# Side chains at the interface of a minibinder and a bacterial toxin

The target was a toxin from Pseudomonadota, or possibly one domain of it. Its sequence: MTIWRTTNRADLDIAHIYGHGERAFGIEQAERYQAGLFDAFDVLARNPHLAHERQEITPPVRIHPHGVHVIVYAVRDTGILIVRVLHGRQDWERWLS

The starting design was a helical minibinder of 63 residues: MSFVEEIKEELKKYKGRDAKIDFLKRKLKEFLRMPNSGPNPPESFGELFALYVKAKSLPPDNQ

A model of the two together, with the target as the first chain:
Amino acid sequence: MTIWRTTNRADLDIAHIYGHGERAFGIEQAERYQAGLFDAFDVLARNPHLAHERQEITPPVRIHPHGVHVIVYAVRDTGILIVRVLHGRQDWERWLS
Amino acid sequence: MSFVEEIKEELKKYKGRDAKIDFLKRKLKEFLRMPNSGPNPPESFGELFALYVKAKSLPPDNQ
Repeated sequence: MTIWRTTNRADLDIAHIYGHGERAFGIEQAERYQAGLFDAFDVLARNPHLAHERQEITPPVRIHPHGVHVIVYAVRDTGILIVRVLHGRQDWERWLS
Repeated sequence: MSFVEEIKEELKKYKGRDAKIDFLKRKLKEFLRMPNSGPNPPESFGELFALYVKAKSLPPDNQ
């Protein structure tokens, strides 16, 4: 069985994304974006190797773009672990450096 | 009784961490996909997601 889980830091990322979306674009847009984000988690859980592993990162992670964010995840025995959901390419590049 | 309050009551029926997590993931998806004739209350997603986060902190199920 393939499942996704989130780190505590990813939980904060997800909550902040929803809160910002609600304030900037309204509740209906925030809900739609959030539904798409969870759908992407399901897709990655079913296809954990969809993104290649970034071996230059310690510990190694996989990075999949979604909307204006990138999903940072790792493969686990029973599924995937969502490590972060970061805004834009520049945010994750700073996080990695 | 609100949607979130109904979920809190139903959650009591599940005894293990993994069962609670599976249930809450389902309800989060249901909530976000509900047909609506107006917006849901703003706090509803936050409350449901907090239940999911809380369930993750429970000890792993016994084997």

The site combined a target strand, Trp4 to Thr6, with a helical face bearing Ile14, Tyr18, Ile27 and Phe38 among acidic residues such as Asp11, Glu31 and Asp42. The binder met it with its second and third helices and the loop between them. All structures and outcomes here were predicted rather than measured, and real binding may differ.

Each step was made on, and compared with, the current lead, meaning the best design up to that point.

## The helical face and the neighboring strand

Step 1 put aspartate in place of the binder's Phe45, a third-helix residue whose ring lay against target Tyr18, Gln34 and Phe38. The result was a large predicted loss. The variant could not be placed with confidence, probably because a short, charged side chain suited this largely aromatic patch poorly.

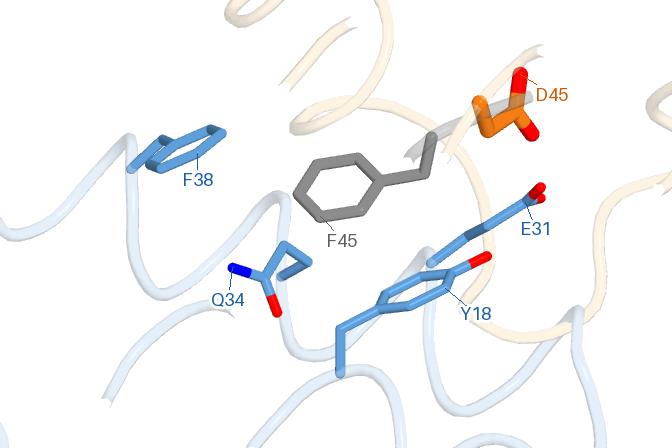
Aspartate (orange) in place of Phe45 (gray), overlaid on the earlier pose, with target Tyr18, Gln34 and Phe38 (blue). In every panel, a dashed line is a polar contact in that particular model; a bond that most other predictions lack is treated as absent in the text.

Step 2 tried asparagine in place of Tyr52, farther along the same helix, which hydrogen-bonded to target Thr6. This too brought a large predicted loss. No reliable arrangement emerged; asparagine can form hydrogen bonds, but it may have lacked the reach and ring surface of tyrosine.

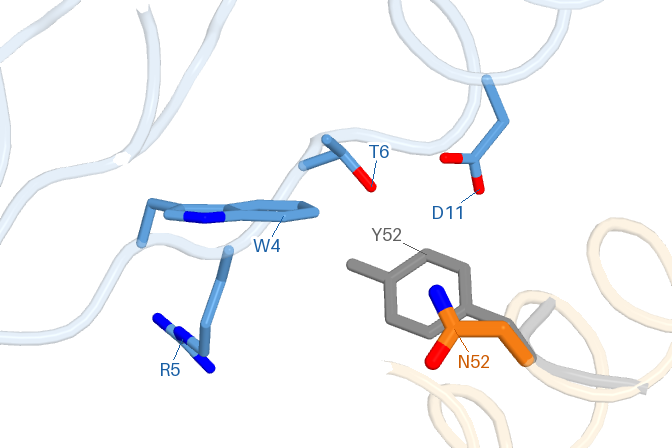
Asparagine in place of Tyr52, overlaid on the earlier pose, near target Trp4, Arg5 and Thr6.

In step 3, methionine went in place of Phe49, which rested on target Asp11, Ile14 and Phe38. A predicted loss followed, smaller than the previous two. The binder's position became uncertain, suggesting that a flexible hydrophobic chain was an incomplete substitute for a flat ring.

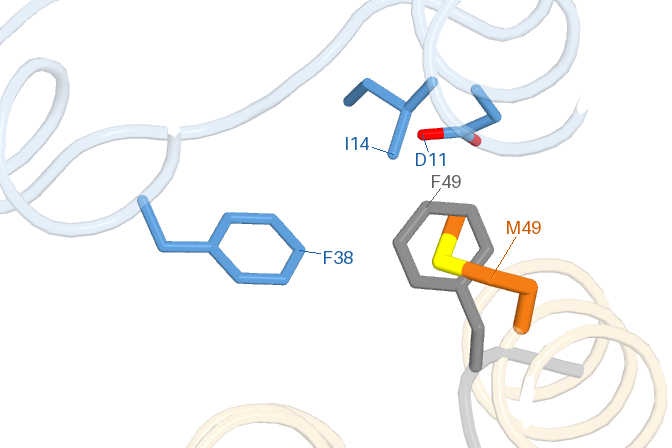
Methionine in place of Phe49, with target Asp11, Ile14 and Phe38.

Step 4 placed phenylalanine in place of Leu32, a second-helix residue nestled among target Glu31, Gln34, Ala35 and Phe38. The predicted loss was large. There was no trustworthy complex to inspect, but the ring was plausibly too bulky for the space leucine filled.

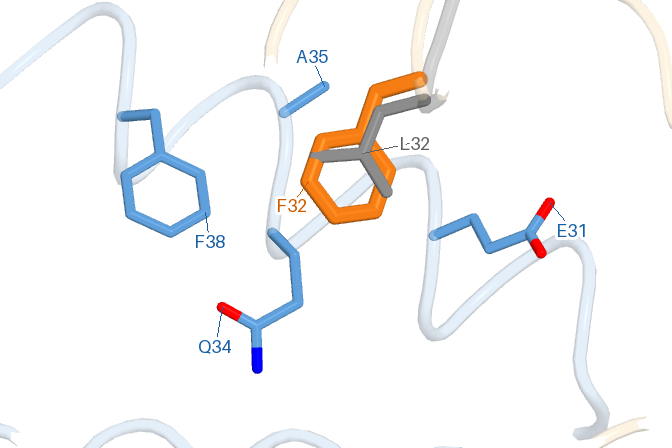
Phenylalanine in place of Leu32, among target Glu31, Gln34, Ala35 and Phe38.

Step 5 returned to the ring facing target Tyr18, Gln34 and Phe38, with tyrosine in place of Phe45. It produced a large predicted loss and left the docking unresolved. The only addition was a hydroxyl, so the pocket may have offered it neither room nor a hydrogen-bonding partner.

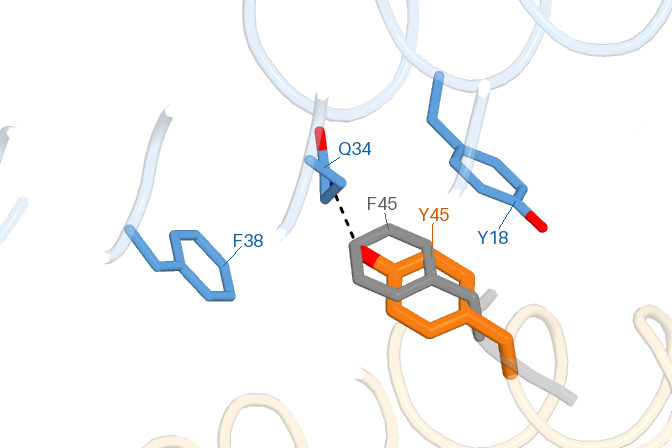
Tyrosine in place of Phe45, with target Tyr18, Gln34 and Phe38.

Against the same target residues, step 6 set histidine in place of Phe45. Again the predicted loss was large, with no dependable placement. Histidine kept a flat ring, but a smaller, more polar one that was probably costlier to bury.

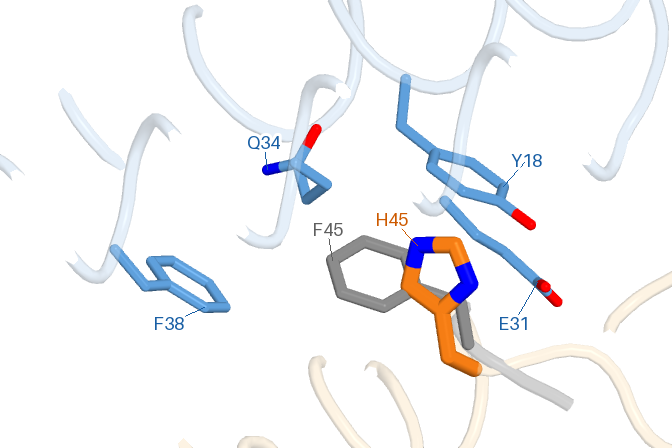
Histidine in place of Phe45, overlaid on the earlier pose, beside target Tyr18, Gln34 and Phe38.

Step 7 combined aspartate in place of Phe45, lysine in place of Tyr52 and glutamine in place of Lys56. Phe45 had occupied the aromatic patch, the other two had hydrogen-bonded to target Thr6, and Lys56 had also paired with target Asp11. Together the mutations gave a large predicted loss and no convincing complex. Asp45 alone had done likewise in step 1, so the effects of the others could not be read.

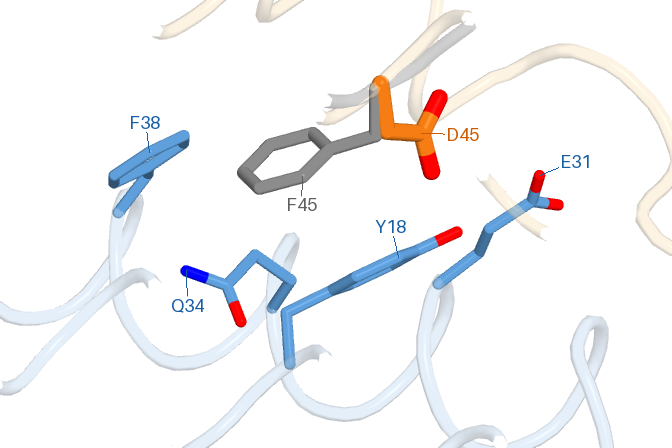
Aspartate in place of Phe45 in the combined variant, overlaid on the earlier pose, with target Tyr18, Gln34 and Phe38.

Step 8 introduced tyrosine in place of Lys25, which reached from the second helix to lie along target Trp4 and hydrogen-bond to its backbone. The outcome was a large predicted loss. With the binding geometry in doubt, one could only suspect that a rigid ring fitted badly where a slender chain had run.

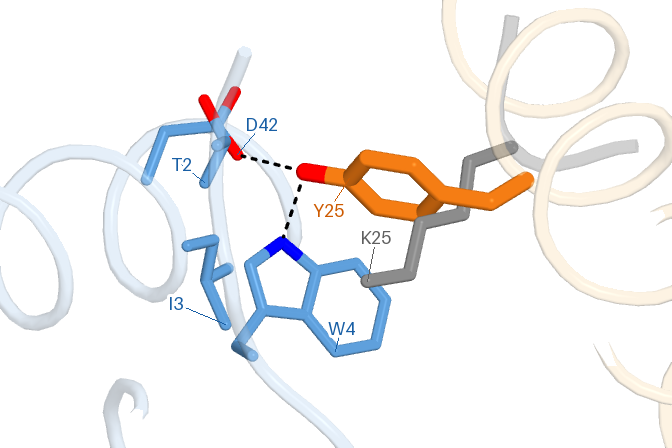
Tyrosine in place of Lys25, near target Ile3, Trp4 and Asp42.

Step 9 put asparagine in place of Lys56, which hydrogen-bonded to the side chain and backbone of target Thr6 and formed a salt bridge with target Asp11. This was a predicted gain, and the variant replaced the start as the current lead. Asn56 gave up the salt bridge, kept the bonds to Thr6 and also hydrogen-bonded to target Arg5. A neutral amide probably suited the strand, with its positive arginine, better than another positive charge.

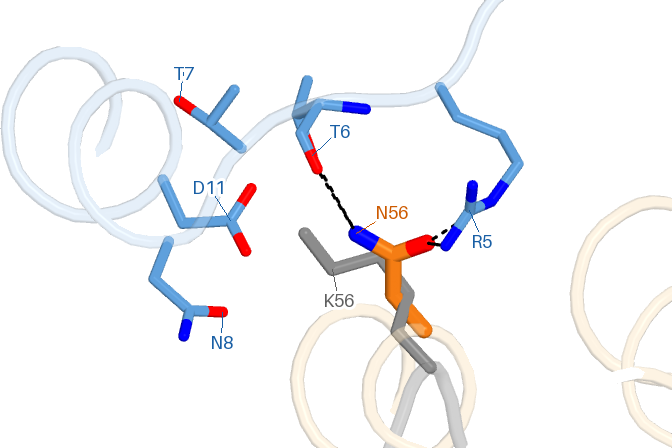
Asparagine in place of Lys56, with target Arg5, Thr6 and Asp11.

## Around target Phe38 and Glu31

Step 10 tried methionine in place of Phe45, the ring against target Tyr18, Gln34 and Phe38. A large predicted loss resulted, and the binder found no well-defined seat. Taken with aspartate, tyrosine and histidine, this implied that the pocket needed phenylalanine's shape as well as its nonpolar character.

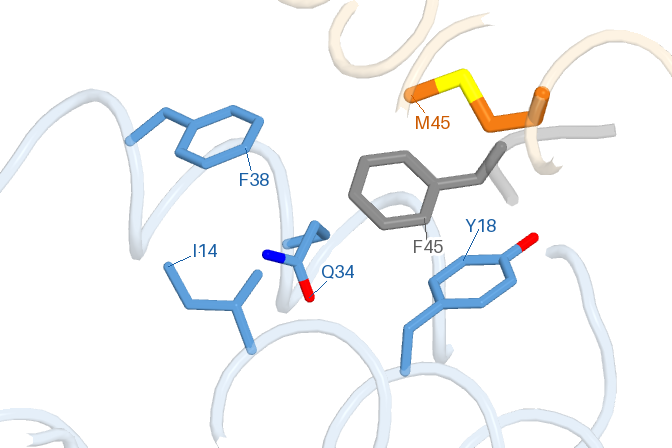
Methionine in place of Phe45, overlaid on the earlier pose, with target Ile14, Tyr18, Gln34 and Phe38.

In step 11, methionine went in place of Leu28, a second-helix residue touching target Phe38. It yielded a predicted gain and was carried forward. Met28 touched the same ring, so the contacts did not explain the difference, though an unbranched chain may have settled against it more easily.

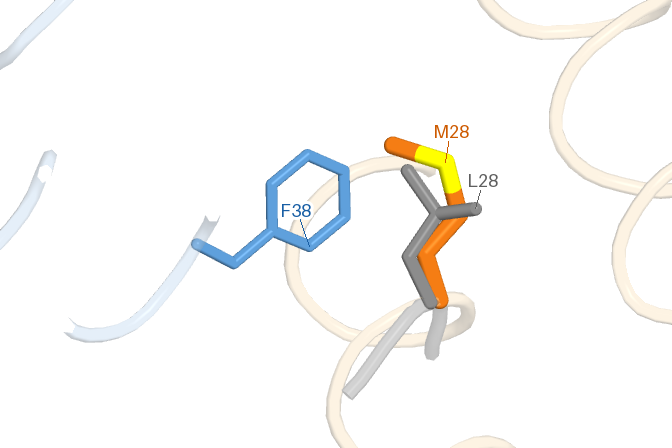
Methionine in place of Leu28, beside target Phe38.

Step 12 put lysine in place of Ser37, a binder loop residue with no lasting target contact. The predicted gain was large, making this the current lead. Lys37 lay against target Glu31 and formed a salt bridge with it, and the binder shifted. Its Arg17, Lys29 and Pro42 picked up contacts with target Arg5, Phe38 and Glu22, respectively. Binder Asp22 lost a salt bridge to target Arg5, binder Lys25 no longer sat near that like charge, and binder Phe31 left target Glu31. Both the new charge pair and the reseating probably contributed.

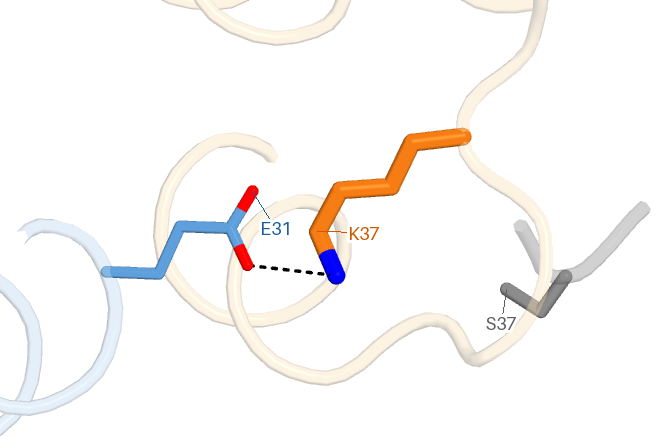
Lysine in place of Ser37 at target Glu31, with the old binder overlaid on the new pose.

## The binder's first and second helices

Step 13 tried valine in place of Ile7, a first-helix residue that did not steadily engage the target. The prediction was essentially unchanged, and the current lead stood. Valine made no steady contact either, consistent with a conservative mutation away from the interface.

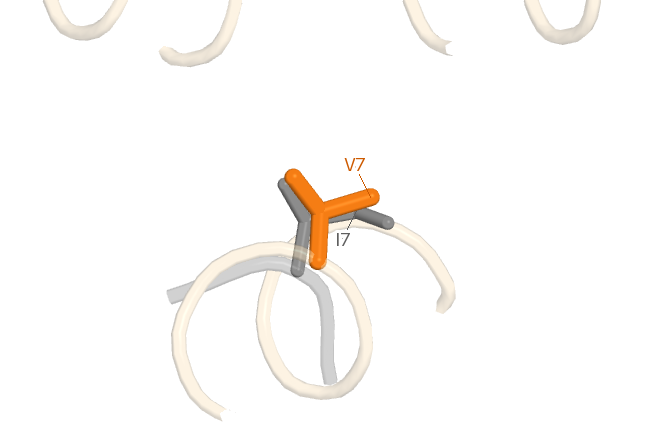
Valine in place of Ile7, with no target residue near enough to draw.

Step 14 set arginine in place of Ile21, which leaned on target Arg5 from the second helix. This came out as a predicted loss. Arg21 still touched Arg5 but brought like charges together, the likely cost. Binder Asn56 gained a hydrogen bond to target Asp11, while binder Arg17, Tyr52 and Asn56 each lost some contact with the strand.

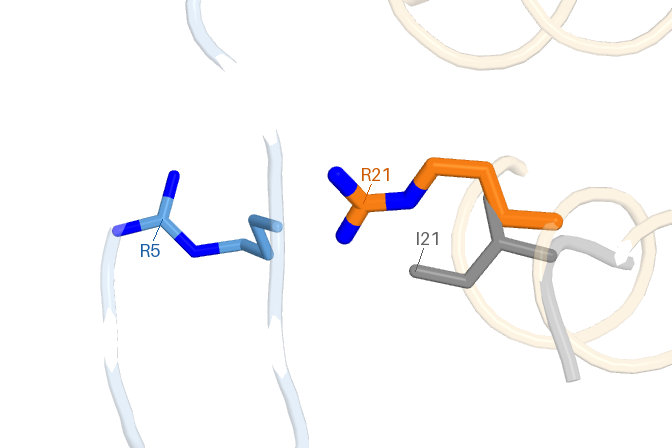
Arginine in place of Ile21, beside target Arg5.

Step 15 put aspartate in place of Arg17, which lay against target Arg5 despite their shared charge. The reversal led to a predicted loss. Asp17 made no persistent contact, and binder Asn56 lost its backbone hydrogen bond to Arg5, although binder Asp18 now paired with that arginine and Phe49 met target Phe38. The long arginine's packing may have been worth more than its repulsion cost.

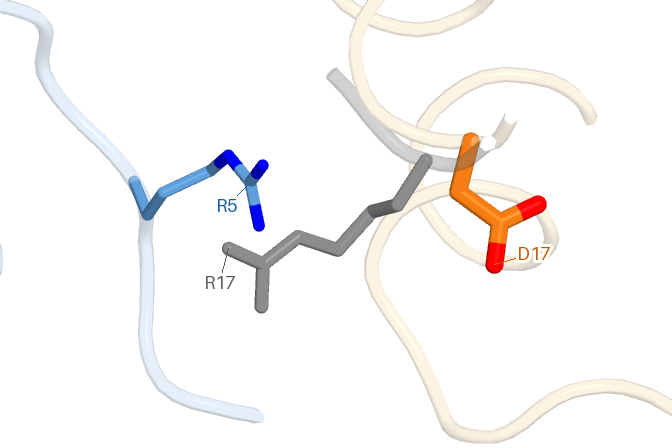
Aspartate in place of Arg17, with target Arg5.

In step 16, asparagine went in place of Lys29, which crossed target Phe38 and formed a salt bridge with target Asp42. The design suffered a large predicted loss. Asn29 only grazed Phe38, and the bridge was gone. Binder Ile21, Lys37 and Pro42 also lost packing, while Phe49 and Asn56 gained contacts. Lysine's length and charge probably both mattered.

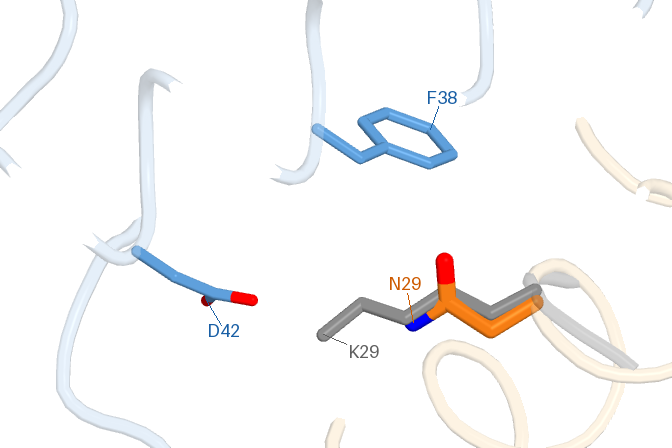
Asparagine in place of Lys29, with target Phe38 and Asp42.

## The flanks at target Tyr18 and Trp4

Step 17 combined valine in place of Ile7, phenylalanine in place of Pro42 and methionine in place of Gly46. Of the old residues, only Pro42, early in the third helix, steadily touched the target, at Glu22 and Ile27. The set gave a predicted gain, and all three mutations entered the current lead. Phe42 spread over target Tyr18, Gly19, Glu22 and Ile27, Met46 reached Tyr18, and binder Pro41 met Ile27. Broader nonpolar coverage was the likely reason. Val7 remained off the interface and had been neutral alone, but the contributions of Phe42 and Met46 could not be separated.

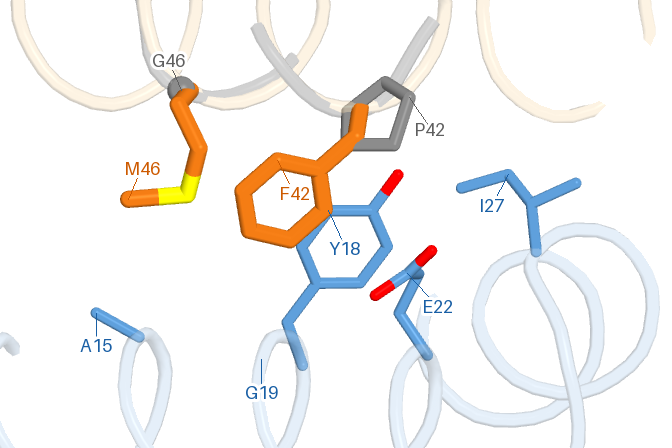
Phenylalanine in place of Pro42 and methionine in place of Gly46, with target Tyr18, Gly19, Glu22 and Ile27.

Step 18 tried isoleucine in place of Lys25, which still lay along target Trp4 and bonded to its backbone. There was no appreciable predicted change, so lysine stayed. Ile25 kept the packing without the hydrogen bond. Binder Asp18 and Asp22 gained salt bridges to target Arg5, perhaps offsetting that bond and the strand contacts lost by binder Arg17, Tyr52 and Asn56. Tyrosine's result in step 8, on an earlier design, may therefore have reflected shape more than lost charge.

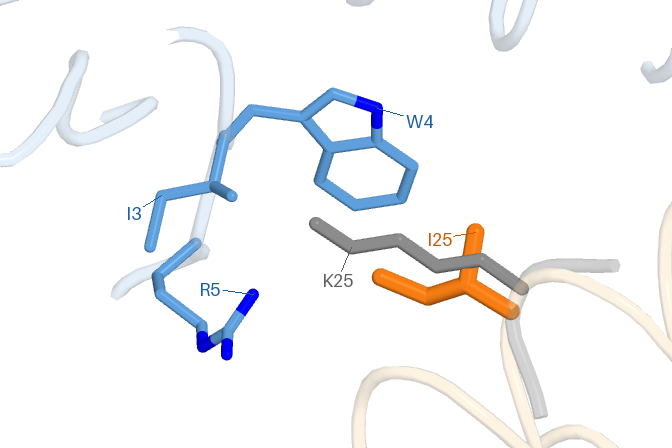
Isoleucine in place of Lys25, near target Ile3, Trp4 and Arg5.

## The interface as a whole

The best design came from step 17 and represented a large predicted gain over the start. It carried Val7, Met28, Lys37, Phe42, Met46 and Asn56: MSFVEEVKEELKKYKGRDAKIDFLKRKMKEFLRMPNKGPNPFESFMELFALYVKANSLPPDNQ

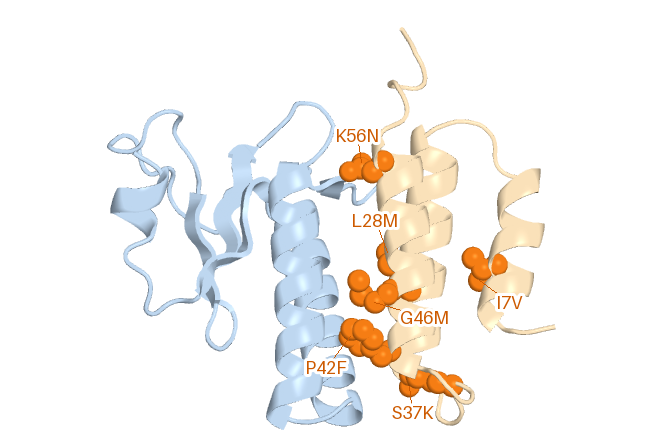
The final complex, with the target pale blue, the binder pale orange and side chains that differ from the start as orange spheres.

The predictions favored a closely fitted nonpolar center on the target's helical face: phenylalanine at binder positions 45 and 49, leucine at 32 and methionine at 28, extended toward target Tyr18 by Phe42 and Met46 together. Around it, they favored long positive side chains at binder positions 29 and 37, reaching target Asp42 and Glu31. Along the strand, they preferred the binder's Tyr52 and the neutral amide of Asn56 for hydrogen bonding, with Arg17 and Ile21 against target Arg5 and either lysine or isoleucine at 25 against target Trp4.

They argued against every replacement tried for binder Phe45, a flexible chain at 49, bulky rings at 25 or 32, short polar side chains at 17, 29 or 52, and an added positive charge at 21 beside the target's Arg5.